The target was a CGNR zinc finger domain-containing protein from Bacillus.

Target sequence: MDKQTYFPLISGDISIDLINTEVIRWGTKHELLTDTEKLNDWLHILSEHNPSLKWLLTHKTDTLLNEDLKQLLLFRDSLRTLFEKNIQKQGVIESVHIEEIQLLANTVSYSFQLFHDTIIPIPNGTFYECIQSLIALNVLQLIANNQLQYLRHCQNEACILLFLDKTGRRKWCSMKICGNRNKVTKHVKNKKK

Starting minibinder sequence: FPASSGETEEEFRRRIREEFERAKDDEDSLAQLLLIALARQYYRARGDEKAFEELVEELLERR

Predicted starting complex, target first:
Amino acid sequence: MDKQTYFPLISGDISIDLINTEVIRWGTKHELLTDTEKLNDWLHILSEHNPSLKWLLTHKTDTLLNEDLKQLLLFRDSLRTLFEKNIQKQGVIESVHIEEIQLLANTVSYSFQLFHDTIIPIPNGTFYECIQSLIALNVLQLIANNQLQYLRHCQNEACILLFLDKTGRRKWCSMKICGNRNKVTKHVKNKKK
Amino acid sequence: FPASSGETEEEFRRRIREEFERAKDDEDSLAQLLLIALARQYYRARGDEKAFEELVEELLERR
Repeated sequence: MDKQTYFPLISGDISIDLINTEVIRWGTKHELLTDTEKLNDWLHILSEHNPSLKWLLTHKTDTLLNEDLKQLLLFRDSLRTLFEKNIQKQGVIESVHIEEIQLLANTVSYSFQLFHDTIIPIPNGTFYECIQSLIALNVLQLIANNQLQYLRHCQNEACILLFLDKTGRRKWCSMKICGNRNKVTKHVKNKKK
Repeated sequence: FPASSGETEEEFRRRIREEFERAKDDEDSLAQLLLIALARQYYRARGDEKAFEELVEELLERR
């Protein structure tokens, strides 16, 4: 199984990457995190971009349960709602939601390790608590660094993927997915009918 | 927040269920997650992971 192509977009921001585990296939919503095995696959892929997650996967002592996946999908849905509203309102998330995300991040304590010239925050809790906290922490980091102002929808109206466009010139989630689809659509329209 | 002094487990469970149902009715997913986190901390303090797992399974299946 080619895990690298199963998840269509991995940005390195775990909160955005979580939102992008729900995609459009054949005109309908398609769930990529169908079970705990897919969740584990996703976490391993993300760990290549997240040192805290890499540390966690290397040192974990417990497994993820179906109820953990249900909680994660609930978190994903709430984050999509907040991020969509942020796009519509130009980068504003209400303070009440920021407070809730702070509470989720703080459900665990943090230790710090020096690793490969980087200080790595290490959450201390169950495996699921740590994942939830790292996702919440990523949201807080995006807010603190004023990154949500760059959050965009793909210009393909049939695509629900989100991404950060820091240059202002990125039209699609990727050329491989929606860039090529747009070229085919334009070609068909231009064939004088 | 955490359980208050003098609150029984039955009272805690009732409070969690009522608050979770309200959060579901309001479509407040972040509140739902925070209530589950509160229940986890409560049962961790009591050393009763099984009771936590049963409660969260119940909360996530109620529709």

All structures and outcomes described here were computational predictions, judged at the binding interface, and none was measured.

## Trial 1: Positions 37 and 53

When the binder underwent A37T+E53I, its complex with the target was predicted to form less readily. Binder A37, in helix 2, had only grazed target T107, whereas threonine packed against it and hydrogen-bonded to target Q71 and Q132. In helix 3, the new I53 rested against target L65 and E67. However, binder S29 and Q32 left target L74, and binder R40 lost its salt bridge to target E129, losses that may have outweighed the gains. The starting design remained the parent, the best design so far and the basis for the next trial.

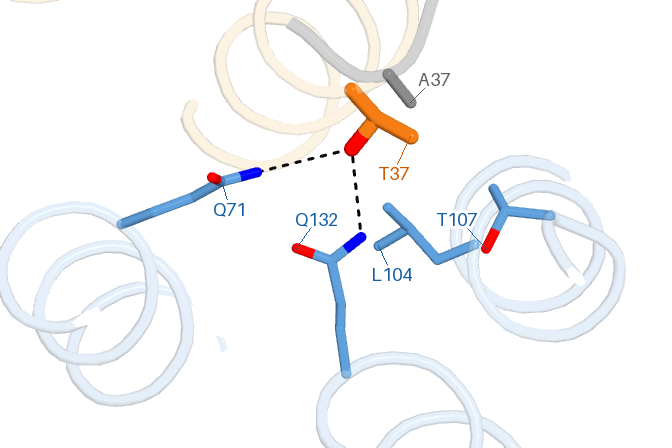
A37T is shown with target Q71, L104, T107 and Q132, with the old side chain in gray, the new one in orange and target residues in blue. These views use one predicted model apiece and draw its polar contacts as dashes; the text goes by what most predictions agree on, which may be fewer bonds.

## Trial 2: Positions 33 and 37

Placed in the parent, L33M+A37G seemed highly unfavorable to predicted binding. Binder L33, in helix 2, had nestled among target Q71, L74, F75 and L104, a largely hydrophobic patch. The variant could not be positioned reliably, so its contacts were unknown. Flexible methionine may have fitted the patch poorly, and glycine tends to destabilize helices, but the two effects could not be separated.

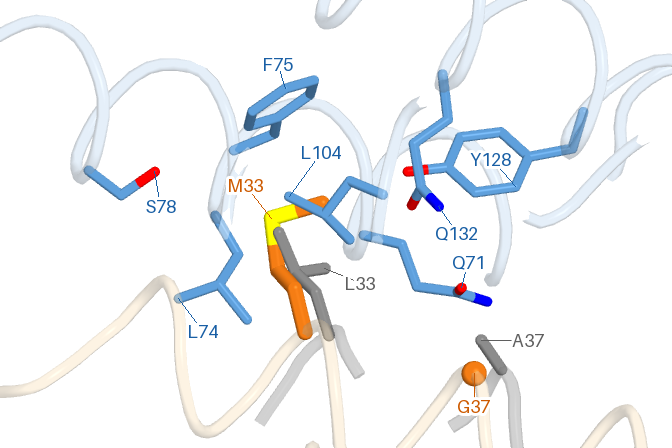
L33M+A37G is shown with target Q71, L74, F75, S78 and L104.

## Trial 3: Positions 44 and 60

In silico, R44Y+L60K was expected to lower affinity for the target sharply. Binder R44, in helix 2, had formed a salt bridge with target E129, while the neutral tyrosine merely brushed target T126. Binder L60, in the loop after helix 3, had lain against target E67 and K70, but lysine made only glancing contact with target E67 and L74. Giving up both a charge pair and nonpolar packing probably accounted for the decline.

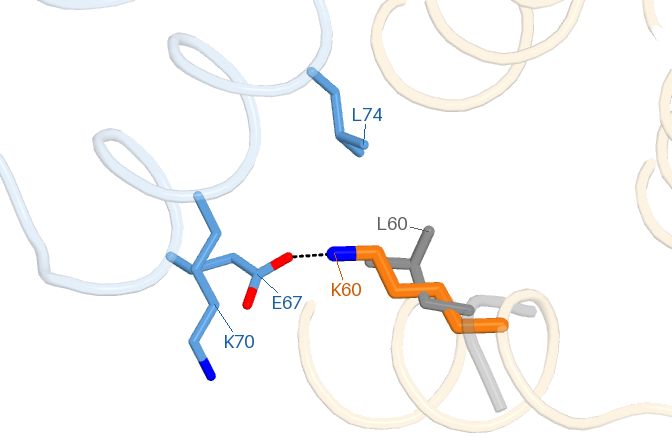
L60K is shown with target E67, K70 and L74, with the old binder laid onto the new pose.

## Trial 4: Positions 44 and 57

With R44L+E57D, the modelled complex formed far less readily. Leucine at binder position 44 lost the salt bridge to target E129 and found no lasting partner. In helix 3, D57 still touched target E67, so shortening the side chain left two negative charges close together. Binder L60 also slipped off target E67. As in trial 3, a large setback accompanied the removal of R44, suggesting that its charge mattered.

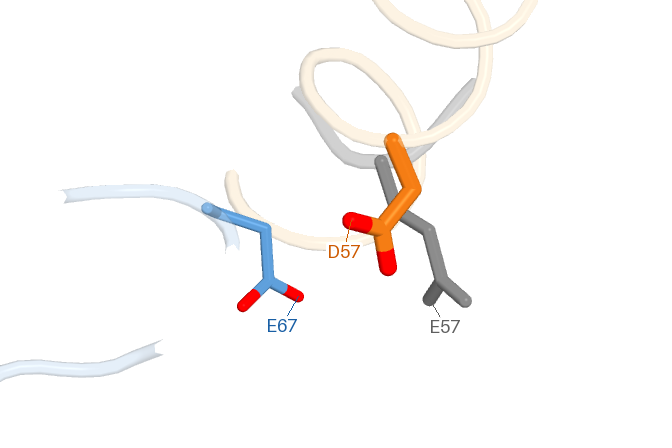
E57D is shown beside target E67.

## Trial 5: Positions 37 and 60

A37F+L60M appeared strongly unfavorable to binding in the prediction. Binder F37 reached target T107, E129 and Q132, much more than alanine had, but M60 kept none of leucine's hold on target E67 and K70. Binder S29 and Q32 also came away from target L74, and binder I36 from target Q71. The bulky ring may have gained its contacts by displacing neighboring parts of helix 2.

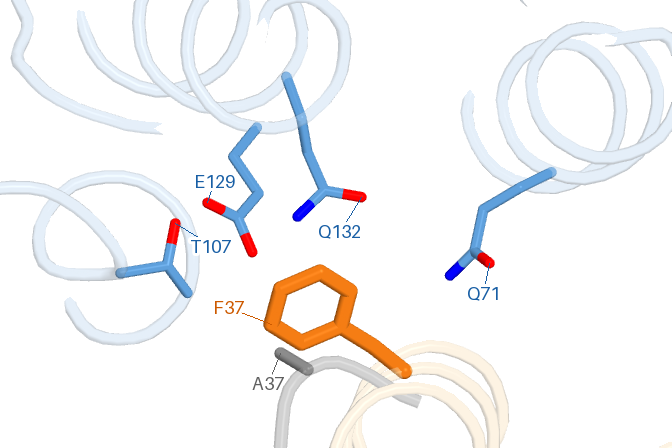
A37F is shown with target Q71, T107, E129 and Q132.

## Trial 6: Positions 33 and 53

By computation, L33A+E53Q was expected to reduce affinity greatly. No dependable bound arrangement emerged. Binder E53 had scarcely met target L65, whereas binder L33 had filled the patch around target F75 and L104. The likelier cause was therefore alanine, whose methyl group would leave much of that space empty.

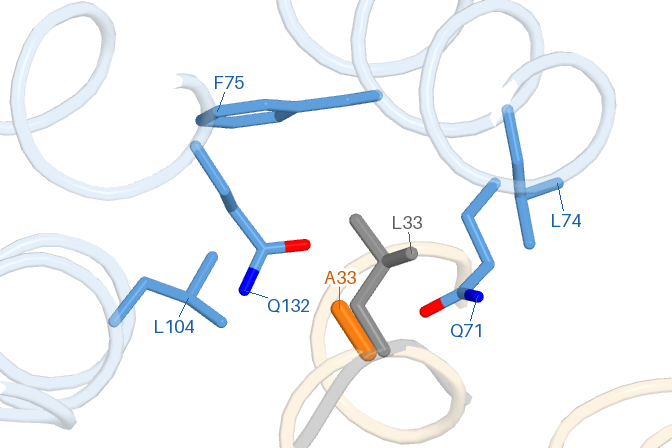
L33A is shown with target Q71, L74, F75, L104 and Q132, with the variant laid onto the parent's pose.

## Trial 7: Positions 56 and 57

After V56A+E57A, the complex was predicted to form about as readily as before. In helix 3, A56 retained little of valine's contact with target E67, while A57 still packed against that residue without glutamate's like charge. Relief of repulsion may have offset the lost packing, or neither may have mattered much. The parent was kept.

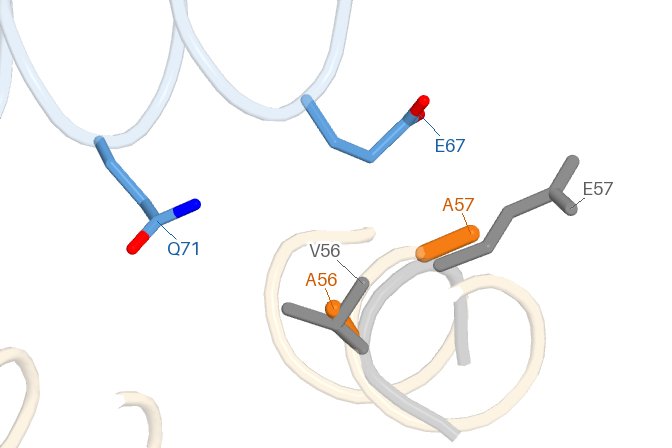
V56A+E57A is shown with target E67 and Q71.

## Trial 8: Positions 28 and 30

Introduced into the parent, D28R+L30K seemed very unfavorable to modelled binding. Binder D28, in a loop, had sat near the like charge of target E100, but arginine there made no stable contact. Binder L30, in helix 2, had packed against target F75, S78 and E100. Lysine formed a salt bridge with target E100 but abandoned the others. The binder shifted, and its L33 lost target Q71 and L74. Better charge pairing apparently could not make up for the disrupted hydrophobic packing.

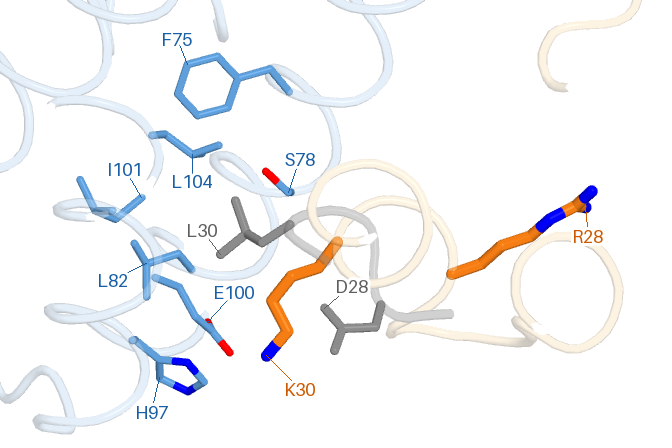
D28R+L30K is shown with target F75, S78, L82, E100 and L104.

## Trial 9: Positions 29 and 33

In silico, S29N+L33W was expected to weaken affinity severely. Binder S29, in helix 2, had touched target L74, as had binder L33, but the variant's placement was too uncertain to reveal any contacts. Tryptophan, although hydrophobic, was plausibly too large for the space that leucine had occupied.

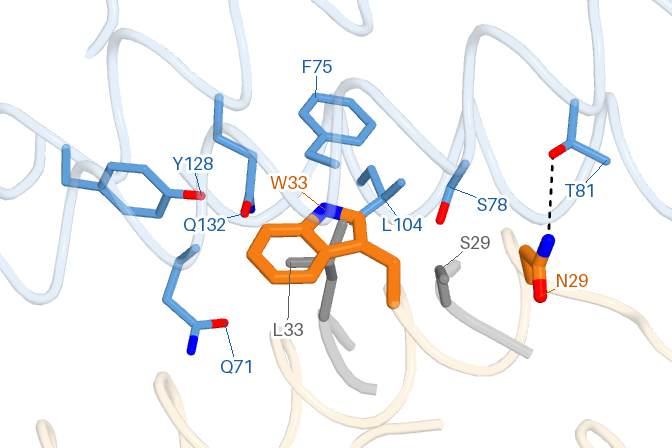
S29N+L33W is shown with target Q71, F75, S78, T81 and L104.

## Trial 10: Positions 41 and 60

When the binder carried Q41D+L60P, the predicted complex formed much less readily. Binder Q41, in helix 2, had lightly touched target T107, and aspartate lost even that. Proline at position 60 gave up the packing against target E67 and K70, and the salt bridge from binder R40 to target E129 disappeared. Proline restricts the backbone and may have redirected the terminal loop, where binder R62 now met target L74.

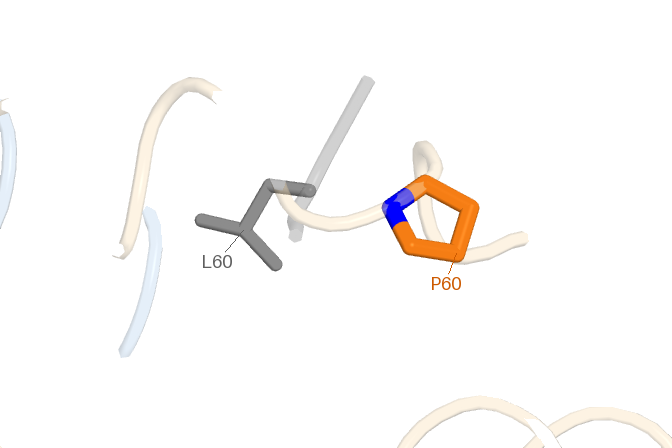
L60P is shown with the old binder laid onto the new pose and no target residue near enough to be drawn.

## Trial 11: Positions 36 and 53

I36A+E53Q appeared unfavorable to computed binding. Binder I36, in helix 2, had leaned on target Q71, which alanine could hardly reach. Binder Q53 settled more closely against target L65 than glutamate had, but binder R40 lost its salt bridge to target E129 and binder L60 left target E67. The bulk of isoleucine may have helped to seat the helix.

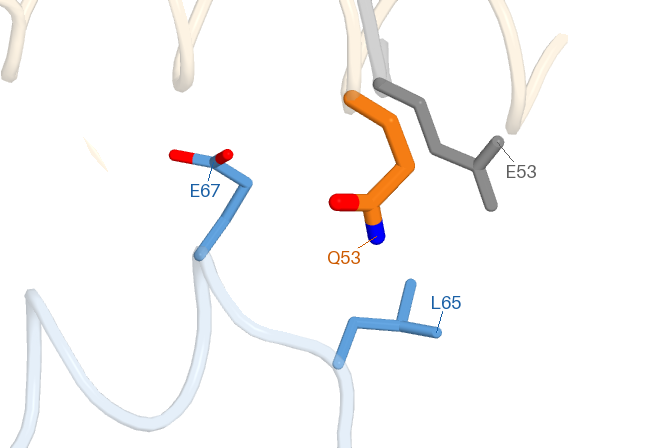
E53Q is shown with target L65 and E67.

## Trial 12: Positions 32 and 33

The calculations indicated that Q32F+L33N would lower affinity. In helix 2, F32 made less contact with target L74 than glutamine had. Binder N33 still touched target F75 and L104 and hydrogen-bonded to the backbone of target Q71, but no longer packed against target L74. Binder D28 gained a salt bridge to target K85. Asparagine is close to leucine in size, which may have limited the damage, but its polar amide probably suited the hydrophobic patch poorly.

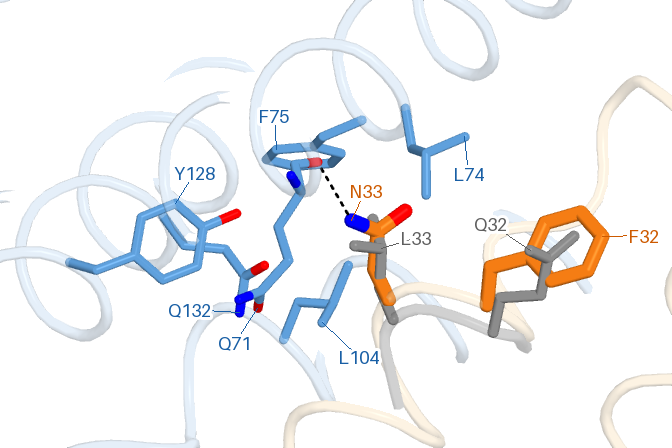
Q32F+L33N is shown with target Q71, L74, F75 and L104.

## Trial 13: Positions 29 and 60

With S29N+L60V, the complex was expected to form less readily. Binder N29 preserved serine's contact with target L74 and added a hydrogen bond to its backbone. The shorter V60 reached target K70 but no longer target E67. That lost packing was a possible cause, although asparagine could have carried a cost that the contacts did not show.

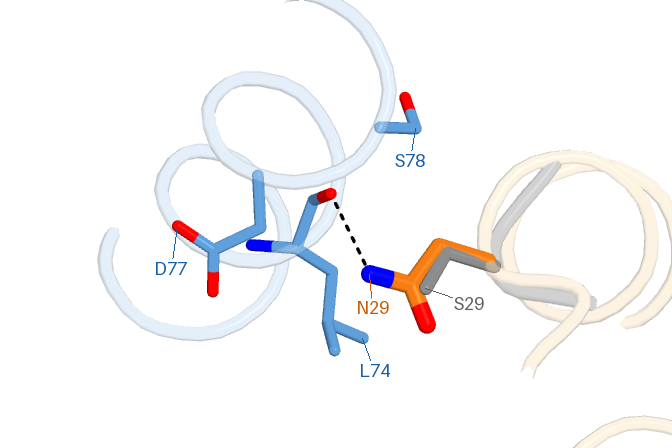
S29N is shown with target L74, D77 and S78.

## Trial 14: Positions 30 and 33

In the parent, L30I+L33M seemed markedly unfavorable to predicted binding. Binder I30 kept target S78 and E100 but lost target F75, while binder M33 kept target L74 and F75 but lost target Q71 and L104. Both replacements preserved hydrophobicity and approximate size, so the result suggested that this surface was also sensitive to side-chain shape.

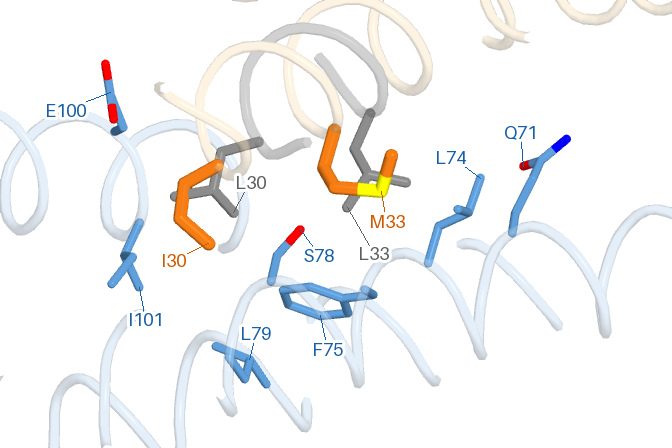
L30I+L33M is shown with target Q71, L74, F75, S78 and E100.

## Trial 15: Positions 29 and 41

In silico, S29G+Q41K was expected to raise affinity for the target. Binder G29 only skimmed target L74 and S78, and K41 lost glutamine's faint contact with target T107. Elsewhere, binder L30 gained target I101, while binder Q32 left target L74. These contacts did not clearly explain the improvement. Removing the serine side chain may have let L30 settle deeper, or lysine may have complemented the site's acidic residues from a distance. This variant became the parent.

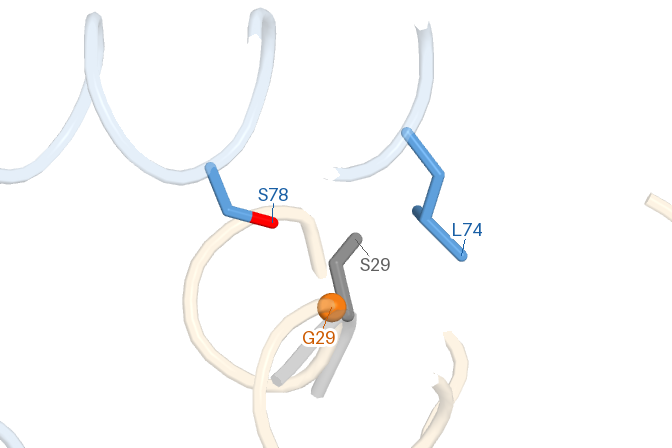
S29G is shown with target L74 and S78.

## Trial 16: Positions 61 and 63

When the new parent underwent E61P+R63Y, its complex was predicted to form more readily. In the binder's terminal loop, R63 had rested on target L74 alone. Tyrosine spread across target K70, L73, L74 and D77, hydrogen-bonding to D77 and, through its backbone, to K70. An aromatic ring tipped with a hydroxyl plausibly suited this mixed surface.

Binder E61 had made no persistent contact, and proline only grazed target K70, though it may have stiffened the loop. Binder E57 also gained a salt bridge to target K70, while binder L60 lost target E67. Neither replacement was tested alone, and both were carried forward.

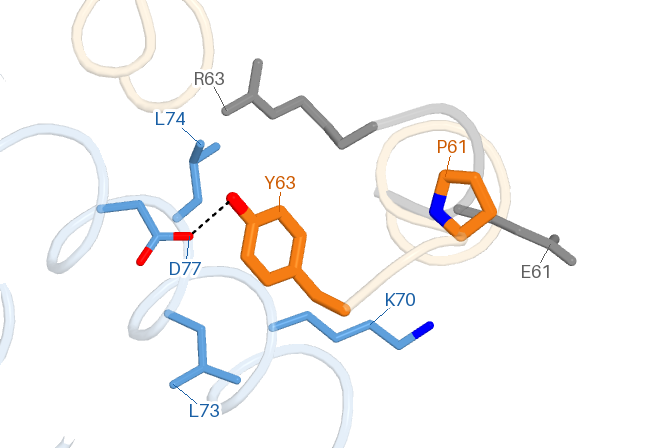
E61P+R63Y is shown with target K70, L73, L74 and D77, with the old binder laid onto the new pose.

## The resulting design

The best design overall was S29G+Q41K+E61P+R63Y. It was predicted to bind better than the starting design, and its interface was modelled with confidence.

Final sequence: FPASSGETEEEFRRRIREEFERAKDDEDGLAQLLLIALARKYYRARGDEKAFEELVEELLPRY

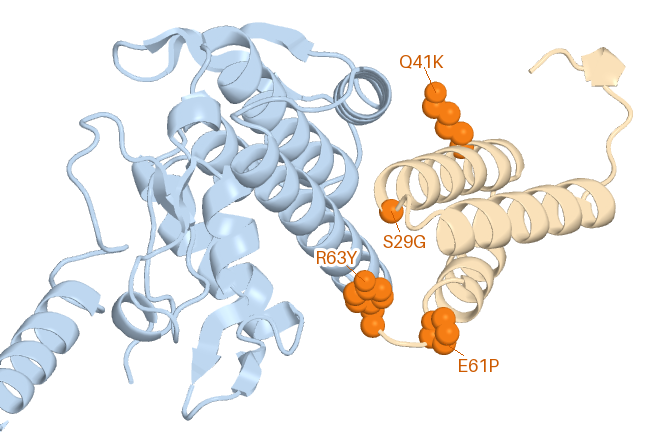
The whole final complex is shown with the target in pale blue, the binder in pale orange and the side chains that differ from the start as orange spheres.

Because replacements came in pairs, the preferences of single positions remained inferences. Above all, the predictions favored a leucine face on binder helix 2, with L30, L33 and the untested L34 covering the region around target L74, F75 and L104. Every variant that replaced L30 or L33 fared worse, even with a similar hydrophobic side chain. Further along the helix, the favored design kept a bulky I36 against target Q71, a small A37, and the positive R40 and R44, which ended in salt bridges to target D68 and E129, respectively.

In the binder's terminal loop, the predictions favored leucine at position 60 against target K70, and tyrosine at position 63 reaching target L73, L74 and D77, accompanied by proline at 61. They also favored glycine at binder position 29 together with lysine at 41, and tolerated alanine at 56 and 57. The changes to avoid were reshaping the central leucines, removing the charge of R44, replacing L60, and adding a hydrogen bond or salt bridge at the expense of existing hydrophobic packing.